The binder covered a mostly helical patch of the flagellar protein FliJ from Bacillota, where two stretches of helix and the loop between them presented aromatic and aliphatic side chains among polar and charged ones. It was a nanobody, and both chains are numbered sequentially here, without an antibody scheme. All structures and outcomes were computed, so each verdict reflects a modelled interface rather than an experiment.

Target sequence: MKFKFRLEKVLRVRRLEEDQTRHRLLHRQQELREAEEHLQSLQVQRQDVVAFGHSQPDVQLRAAMYKYLERLDGRIDRQRQVVSDRQEKLAQAKAQWLAARQRREVLENLREKRYDEYRLEQQRAEQKSLDEMGSRVRA

Starting nanobody: QVQLQESGGGLVQAGGSLRLSCAASGNISSIRYIGWYRQAPGKEREFVAAIFMAGGTLYADSVKGRFTISRDNAKNTVYLQMNSLKPEDTAVYYCASDGNRYWGQGTQVTVSS

The predicted pose of the binder on its target:
Amino acid sequence: MKFKFRLEKVLRVRRLEEDQTRHRLLHRQQELREAEEHLQSLQVQRQDVVAFGHSQPDVQLRAAMYKYLERLDGRIDRQRQVVSDRQEKLAQAKAQWLAARQRREVLENLREKRYDEYRLEQQRAEQKSLDEMGSRVRA
Amino acid sequence: QVQLQESGGGLVQAGGSLRLSCAASGNISSIRYIGWYRQAPGKEREFVAAIFMAGGTLYADSVKGRFTISRDNAKNTVYLQMNSLKPEDTAVYYCASDGNRYWGQGTQVTVSS
């Protein structure tokens, strides 16, 4: 008798769902890394402009640099919001993946339990056949 | 030590264009920005434009919209594209780096009316 698990098709669906949520999670991780790299590049740019300003004694030039830094700080603030948004989306994707993983694990554990029951039943049937064979030989 | 060499100056008619080059050599990994300055006879040296290695540019009001600063990292060269030139742009143009410690020798730009 071969092993049949009545929920095999459902388990296959749950494996596919887990795989889909895993790919979405990886995508959100990459989006967050890219947003963080962009923020870092803006912060380094800010450091360079400040270093330039320390070497410039001209008051009018320093005033122009202040205006430039104000605009750059606005870009930095907006990019911080992008990073925060990507962090929220990553958290949502992680929760979805963990839920899909849990649903698959429940069925994997049930399949394993049913297989163990099947194995015991096969062992009992084999032992019964051997007992009958030994009885016939005596006879 | 950083060495800077300007080139590309010359005589041009008002309304014309020139492109200046500033080639950098030596310990160029320490450069955070390159700036262009100019000095007309009898006047103080004045800022024209700067380009920052991490990104960004800054222009003096008198050249904004007419001049464009750019760079080529492979050649370690910064360019100043000067369009719509005016006689008032006549000056010796210098590039500078590293807190204005390193300067090129200058290149003459003359704009005739």
């Amino acid at each position: 008798m071969k092993f049949k698990f009545r929920l095999e098709k459902v388990l296959r669906v749950r494996r596919l769902e887990e795989d889909q949520t895993r790919h979405r999670l990886l995508h959100r991780q990459q989006e967050l890394r890219e947003a963080e790299e962009h923020l870092q590049s803006l912060q380094v740019q800010r450091q360079d402009v400040v270093a330039f300003g320390h070497s410039q004694p001209d008051v009018q030039l320093r005033a122009a640099m202040y205006k430039y830094l104000e605009r750059l700080d606005g870009r930095i603030d907006r990019q911080r919001q992008v990073v925060s948004d990507r962090q929220e989306k990553l958290a949502q994707a992680k929760a979805q993946w963990l839920a899909a993983r849990q649903r698959r694990e429940v069925l994997e554990n049930l399949r394993e339990k049913r297989y163990d029951e099947y194995r015991l039943e096969q062992q009992r049937a084999e032992q019964k056949s051997l007992d009958e064979m030994g009885s016939r030989v005596r006879a | 030590q950083v060495q800077l060499q300007e080139s590309g100056g010359g005589l041009v008619q008002a309304g014309g264009s020139l492109r200046l080059s500033c080639a950098a050599s030596g310990n160029i990994s320490s450069i955070r920005y390159i700036g262009w300055y100019r000095q007309a006879p009898g006047k103080e040296r004045e800022f024209v434009a700067a380009i920052f290695m991490a990104g960004g540019t800054l222009y003096a009001d008198s050249v904004k919209g007419r001049f464009t600063i750019s760079r080529d990292n492979a050649k370690n060269t910064v360019y100043l594209q000067m369009n719509s030139l005016k006689p008032e742009d006549t000056a010796v143009y210098y590039c500078a780096s590293d807190g204005n410690r390193y300067w090129g020798q200058g290149t003459q730009v003359t704009v005739s009316s």

In this initial template, binder Y33, F47 and A50 gathered around target F52, while the binder's own F52, in CDR2, lay against target D48, V49 and F52. Binder F47 and L58 met target L61, with L58 also reaching M65, and binder A54 rested on target V44 and Q45. Hydrogen bonds joined binder Y33, Y37 and A54 to target S55, Q56 and D48, respectively.

The first mutant changed F to I at position 52, G to E at 56 and N to G at 100, and was predicted to bind worse. It had no reliable placement on the target. Losing the ring against target V49 and F52, or adding a carboxylate near Q45 and Y68, could have been responsible.

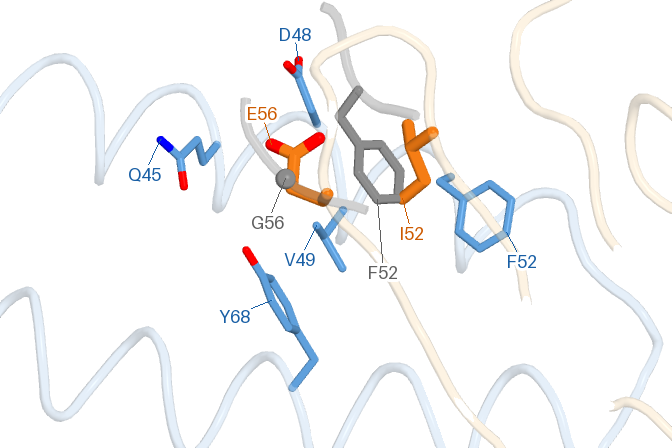
Binder F to I at 52 and G to E at 56 near target Q45, D48, V49, F52 and Y68, with old side chains gray, new ones orange and target residues blue. These views use one predicted model apiece and draw its polar contacts as dashes; a bond that most other predictions lack is treated as absent in the text.

With I to T at position 28, T to I at 57 and R to G at 101, predicted binding was about the same. Binder positions 28 and 101 made no lasting contact, and either residue at 57 only grazed target Y68.

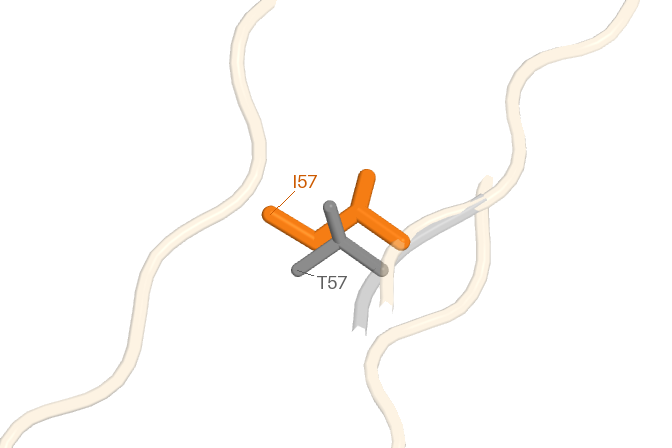
Binder T to I at 57, with no target residue near enough to draw.

Combining M to W at position 53, L to F at 58 and D to N at 98 gave a mutant predicted to bind worse. Its position was uncertain. Of the replaced residues, only binder L58 had been well seated, on target L61 and M65, where a rigid ring may have fitted poorly.

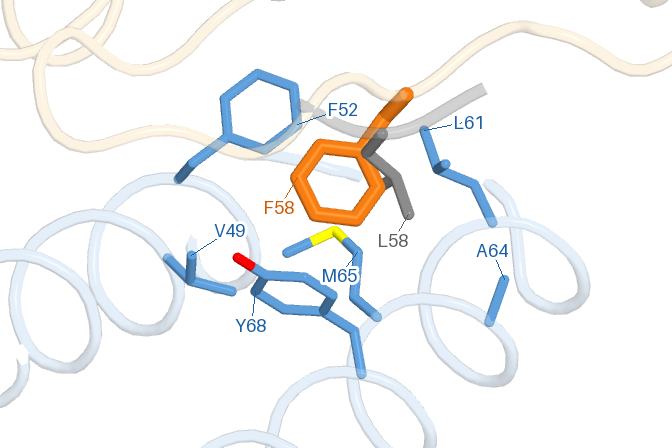
Binder L to F at 58 among target V49, F52, L61, A64, M65 and Y68.

Y to F at position 33 and G to Y at 99 left predicted binding essentially unchanged. Binder F33 still leaned on target F52 but lacked the hydroxyl that had bonded to S55. The new Y99 lay against target A51 and S55, and the binder's G55 backbone bonded to target Q45, perhaps offsetting that loss.

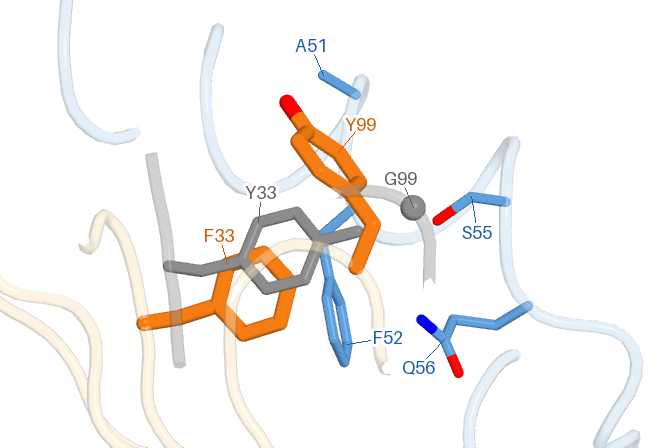
Binder Y to F at 33 and G to Y at 99 beside target A51, F52, S55 and Q56.

A mutant carrying R to Y at position 32 and G to N at 56 was predicted to bind worse. No dependable pose emerged. Tyrosine removed a positive charge near target D48, while asparagine added bulk where CDR2 skirted Q45 and Y68; either might have mattered.

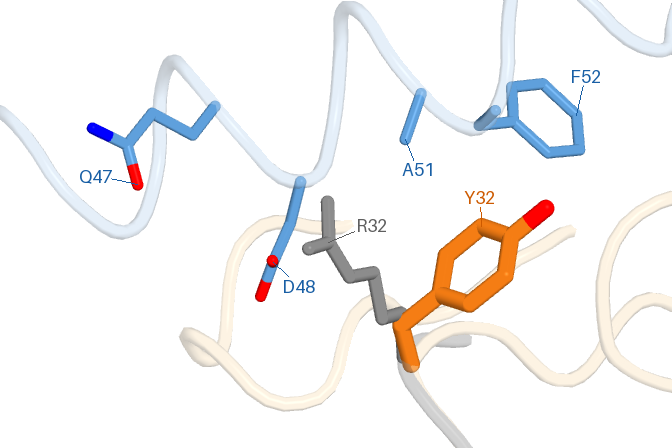
Binder R to Y at 32, overlaid on the template's pose, near target Q47, D48, A51 and F52.

F to D at position 52, G to Y at 56 and N to G at 100 made predicted binding far worse. The model could not place this mutant with confidence. Aspartate would have faced the target's greasy V49 and F52 and its like-charged D48, a plausible penalty, though the large tyrosine at 56 was also suspect.

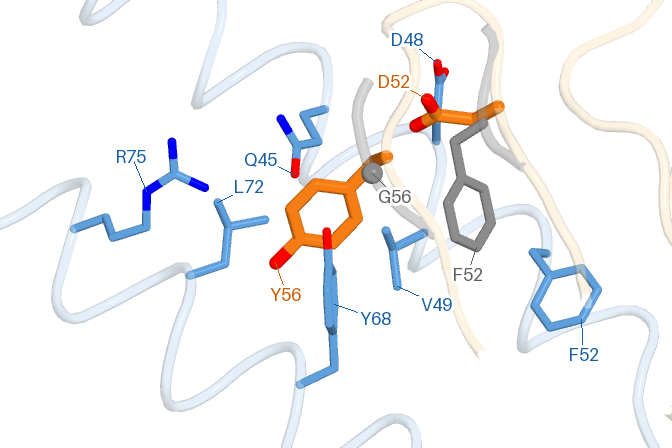
Binder F to D at 52 and G to Y at 56, overlaid on the template's pose, near target Q45, D48, V49, F52 and Y68.

After I to T at position 28 and D to L at 98, the nanobody was predicted to bind about as well as the template. Neither position touched the target consistently, before or after.

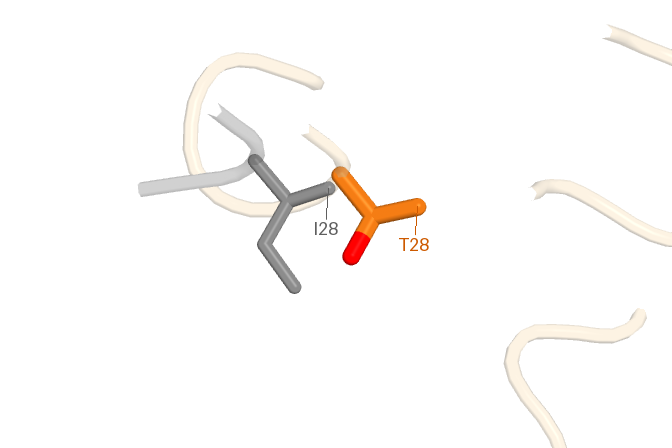
Binder I to T at 28, with no target residue within drawing range.

M to W at position 53 with D to N at 98 made no appreciable difference to predicted binding. Binder W53 merely brushed target D48, as methionine had, and N98 stayed clear, although binder R32 settled against D48 and the G55 backbone bonded to Q45. Since the same pair had fared worse alongside L to F at 58, that earlier loss pointed to the phenylalanine.

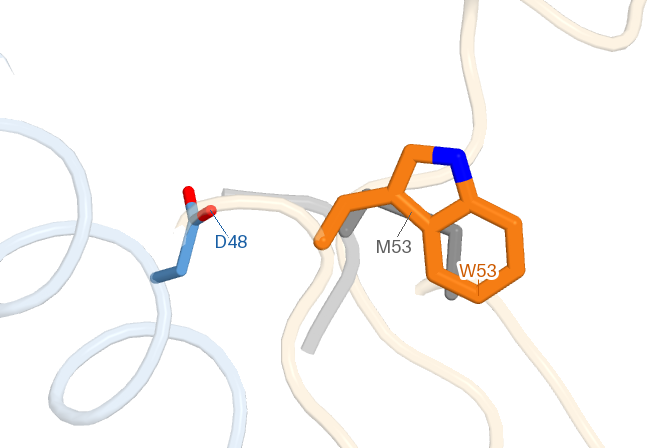
Binder M to W at 53 next to target D48.

Pairing Y to F at position 33 with F to W at 52 produced a mutant predicted to bind worse. Its pose was unresolved. Binder F33 had been tolerated in other company, so the likelier cause was an indole too bulky for the surface at target D48, V49 and F52.

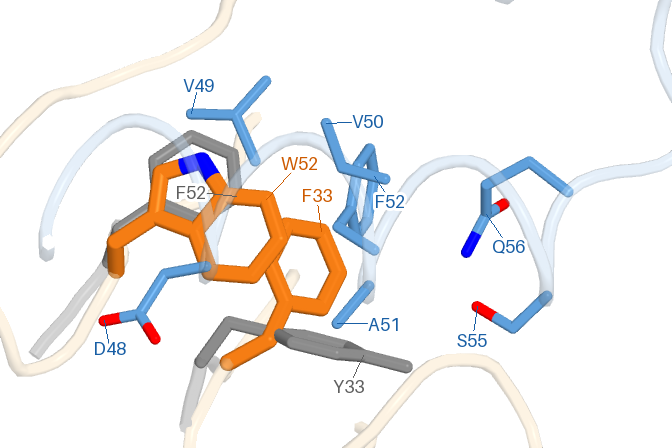
Binder F to W at 52 and Y to F at 33, overlaid on the template's pose, near target D48, V49, F52 and S55.

The mutant with Y to F at position 33, F to L at 52 and L to V at 58 was predicted to bind far worse. It found no convincing position. Together, the mutations removed the hydroxyl bonded to target S55, reshaped the contact with V49 and F52, and shortened the reach toward L61 and M65, so their effects could not be separated.

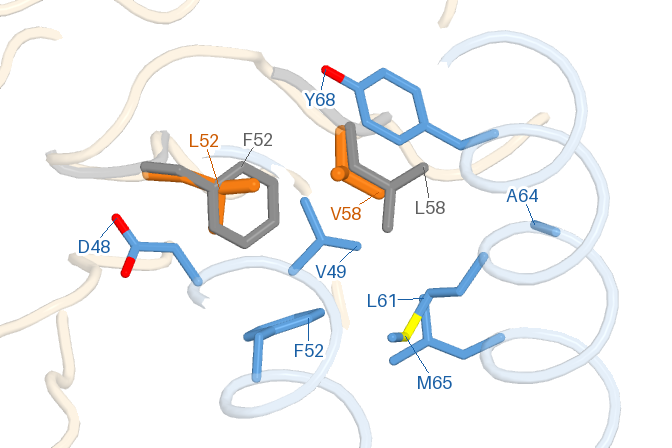
Binder L to V at 58 and F to L at 52, overlaid on the template's pose, near target V49, F52, L61 and M65.

R to K at position 32, Y to G at 33 and F to V at 52 yielded a mutant predicted to bind better. The nanobody shifted on the target. Binder V52 kept the contacts with target D48, V49 and F52, while K32 and G33 only skimmed F52. The hydrogen bonds to target S55 and Q56 from binder Y33 and Y37 disappeared, but Y37 now lay against target D58, F47 against Q60 and A54 against D48. Removing two rings together may have let the nanobody settle differently around target F52, though no single mutation could be credited. This became the template.

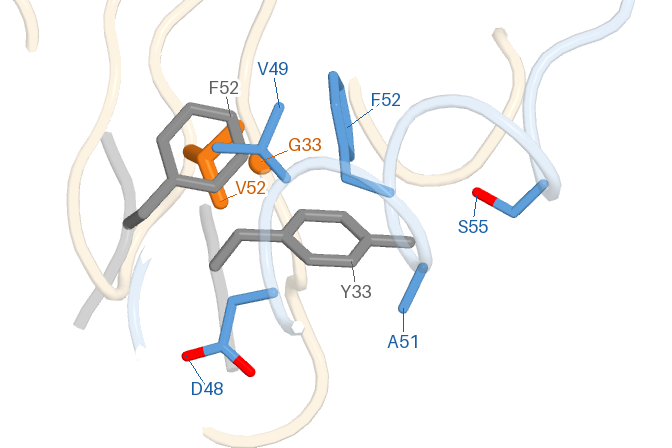
Binder F to V at 52 and Y to G at 33 beside target D48, V49, A51, F52 and S55.

On that background, V to W at position 52 and G to S at 55 were predicted to make binding far worse. The pose became unreliable. Tryptophan probably overfilled the space valine occupied against target V49 and F52, and serine may have crowded the turn near Q45.

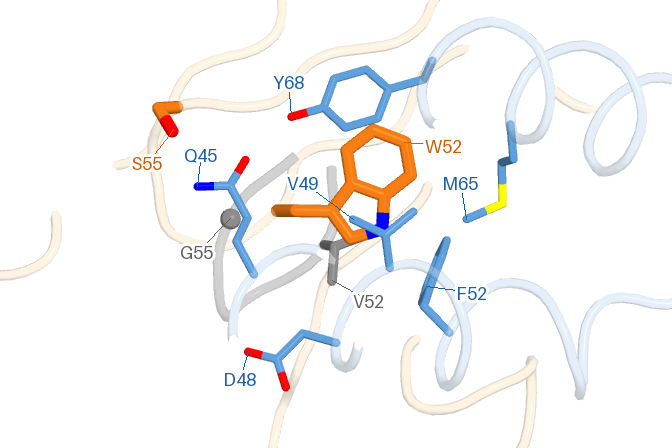
Binder V to W at 52 and G to S at 55 near target Q45, D48, V49, F52, M65 and Y68.

Predicted binding was far worse with G to D at position 33 and L to V at 58. No well-defined complex formed in the model. Aspartate put a charge beside the ring of target F52, and valine probably could not span the surface binder L58 had covered, comprising target F52, L61, A64, M65 and Y68.

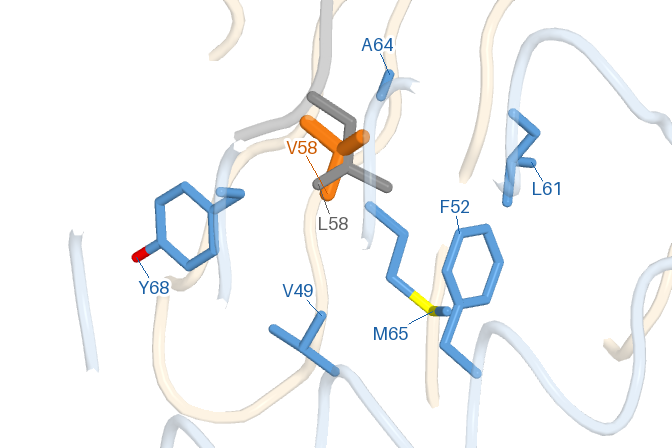
Binder L to V at 58 facing target V49, F52, L61, A64, M65 and Y68.

Changing K to R at position 32, G to S at 56 and D to L at 98 gave a mutant predicted to bind far worse. Its placement was doubtful, and the light contacts of the replaced residues did not explain so large a drop. Binder R32 and L98 had been tolerated in the original pose, which cast some suspicion on losing G56, close to target Q45, V49 and Y68.

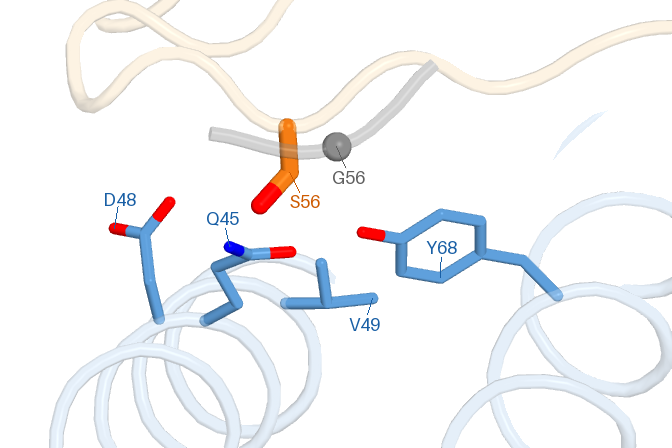
Binder G to S at 56 near target Q45, D48, V49 and Y68.

With T to I at position 57 and G to E at 99, the nanobody was predicted to bind better. Binder I57 still only grazed target Y68, and E99 made no lasting contact, giving up glycine's backbone hydrogen bond to target Q56. Elsewhere, binder K32 came to rest on target D48 and A51, Y37 moved from D58 to Q56, and L58 left F52 and L61. The benefit therefore seemed indirect, and neither mutation was tested alone. Both were carried into the template.

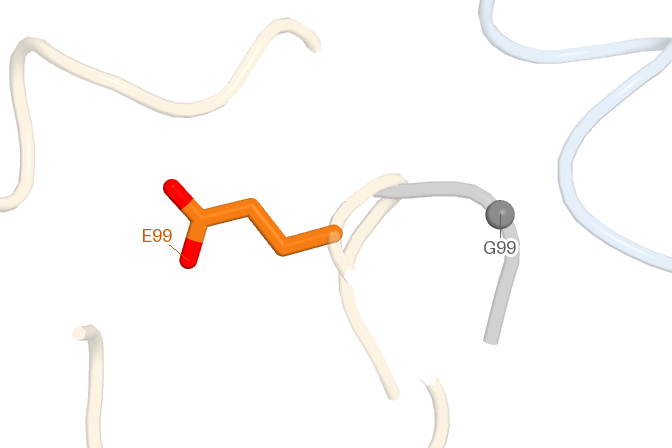
Binder G to E at 99, with the earlier binder overlaid on the mutant's pose and no target residue near enough to draw.

G to N at position 35 and I to M at 57 led to a mutant predicted to bind worse. Binder N35 gained a hydrogen bond to target Q56, and M57 brushed Y68 and R71. The preceding rearrangement was reversed, however: binder K32 left target D48 and A51, Y37 returned from Q56 to D58, and L58 regained F52 and L61. The new bond apparently did not pay for that exchange.

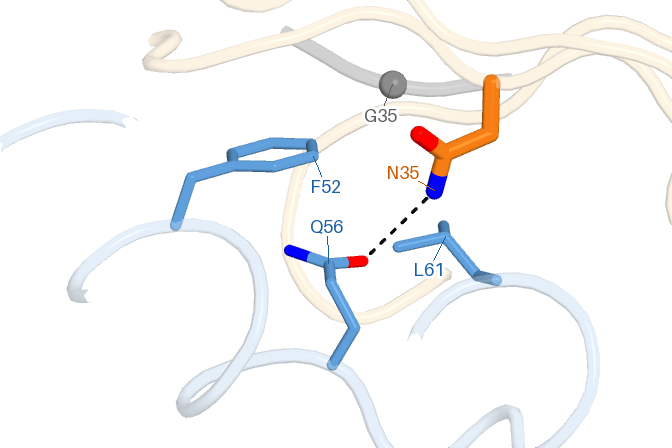
Binder G to N at 35 beside target F52, Q56 and L61.

The best design thus carried K32, G33, V52, I57 and E99. It was predicted to bind far better than the starting nanobody, with moderate confidence in the modelled interface.

Final nanobody: QVQLQESGGGLVQAGGSLRLSCAASGNISSIKGIGWYRQAPGKEREFVAAIVMAGGILYADSVKGRFTISRDNAKNTVYLQMNSLKPEDTAVYYCASDENRYWGQGTQVTVSS

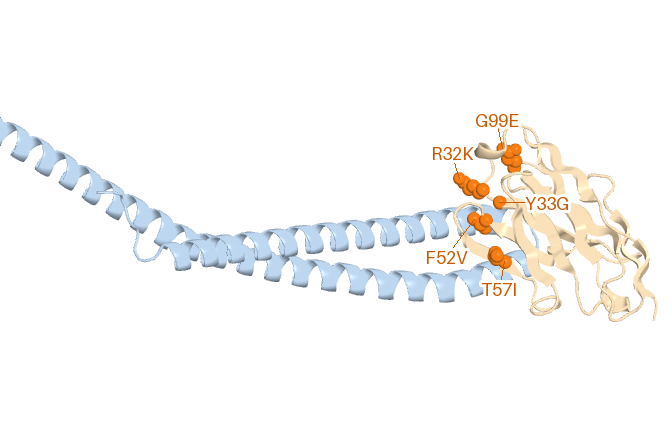
The whole final complex, with the target pale blue, the binder pale orange and side chains differing from the start as orange spheres.

The predictions favored compact nonpolar side chains in CDR2: binder A50 on target F52, V52 on D48 and V49, and A54 on Q45 and D48. Valine at 52 was favored in the company of G33 and K32, whose positive charge formed a salt bridge with target D48 in the final model; binder D98 lay against target F52. Leucine suited binder position 58, covering target A64, M65 and Y68.

Framework residues, never varied, supplied the rest. Aromatic Y37 and W103 met target Q56, and F47 covered Q60, L61 and A64 while its backbone bonded to D58. Acidic E46 bonded to target Q60 and D61 paired with K67, although binder K64 sat close to the like-charged target R71.

The changes to avoid, judged only from combined mutations, were tryptophan or aspartate at binder position 52, aspartate at 33, phenylalanine or valine at 58, and replacing the glycines at 35, 55 and 56. Overall, the predictions favored small side chains around target F52, a leucine along the neighboring helix and a positive charge beside D48.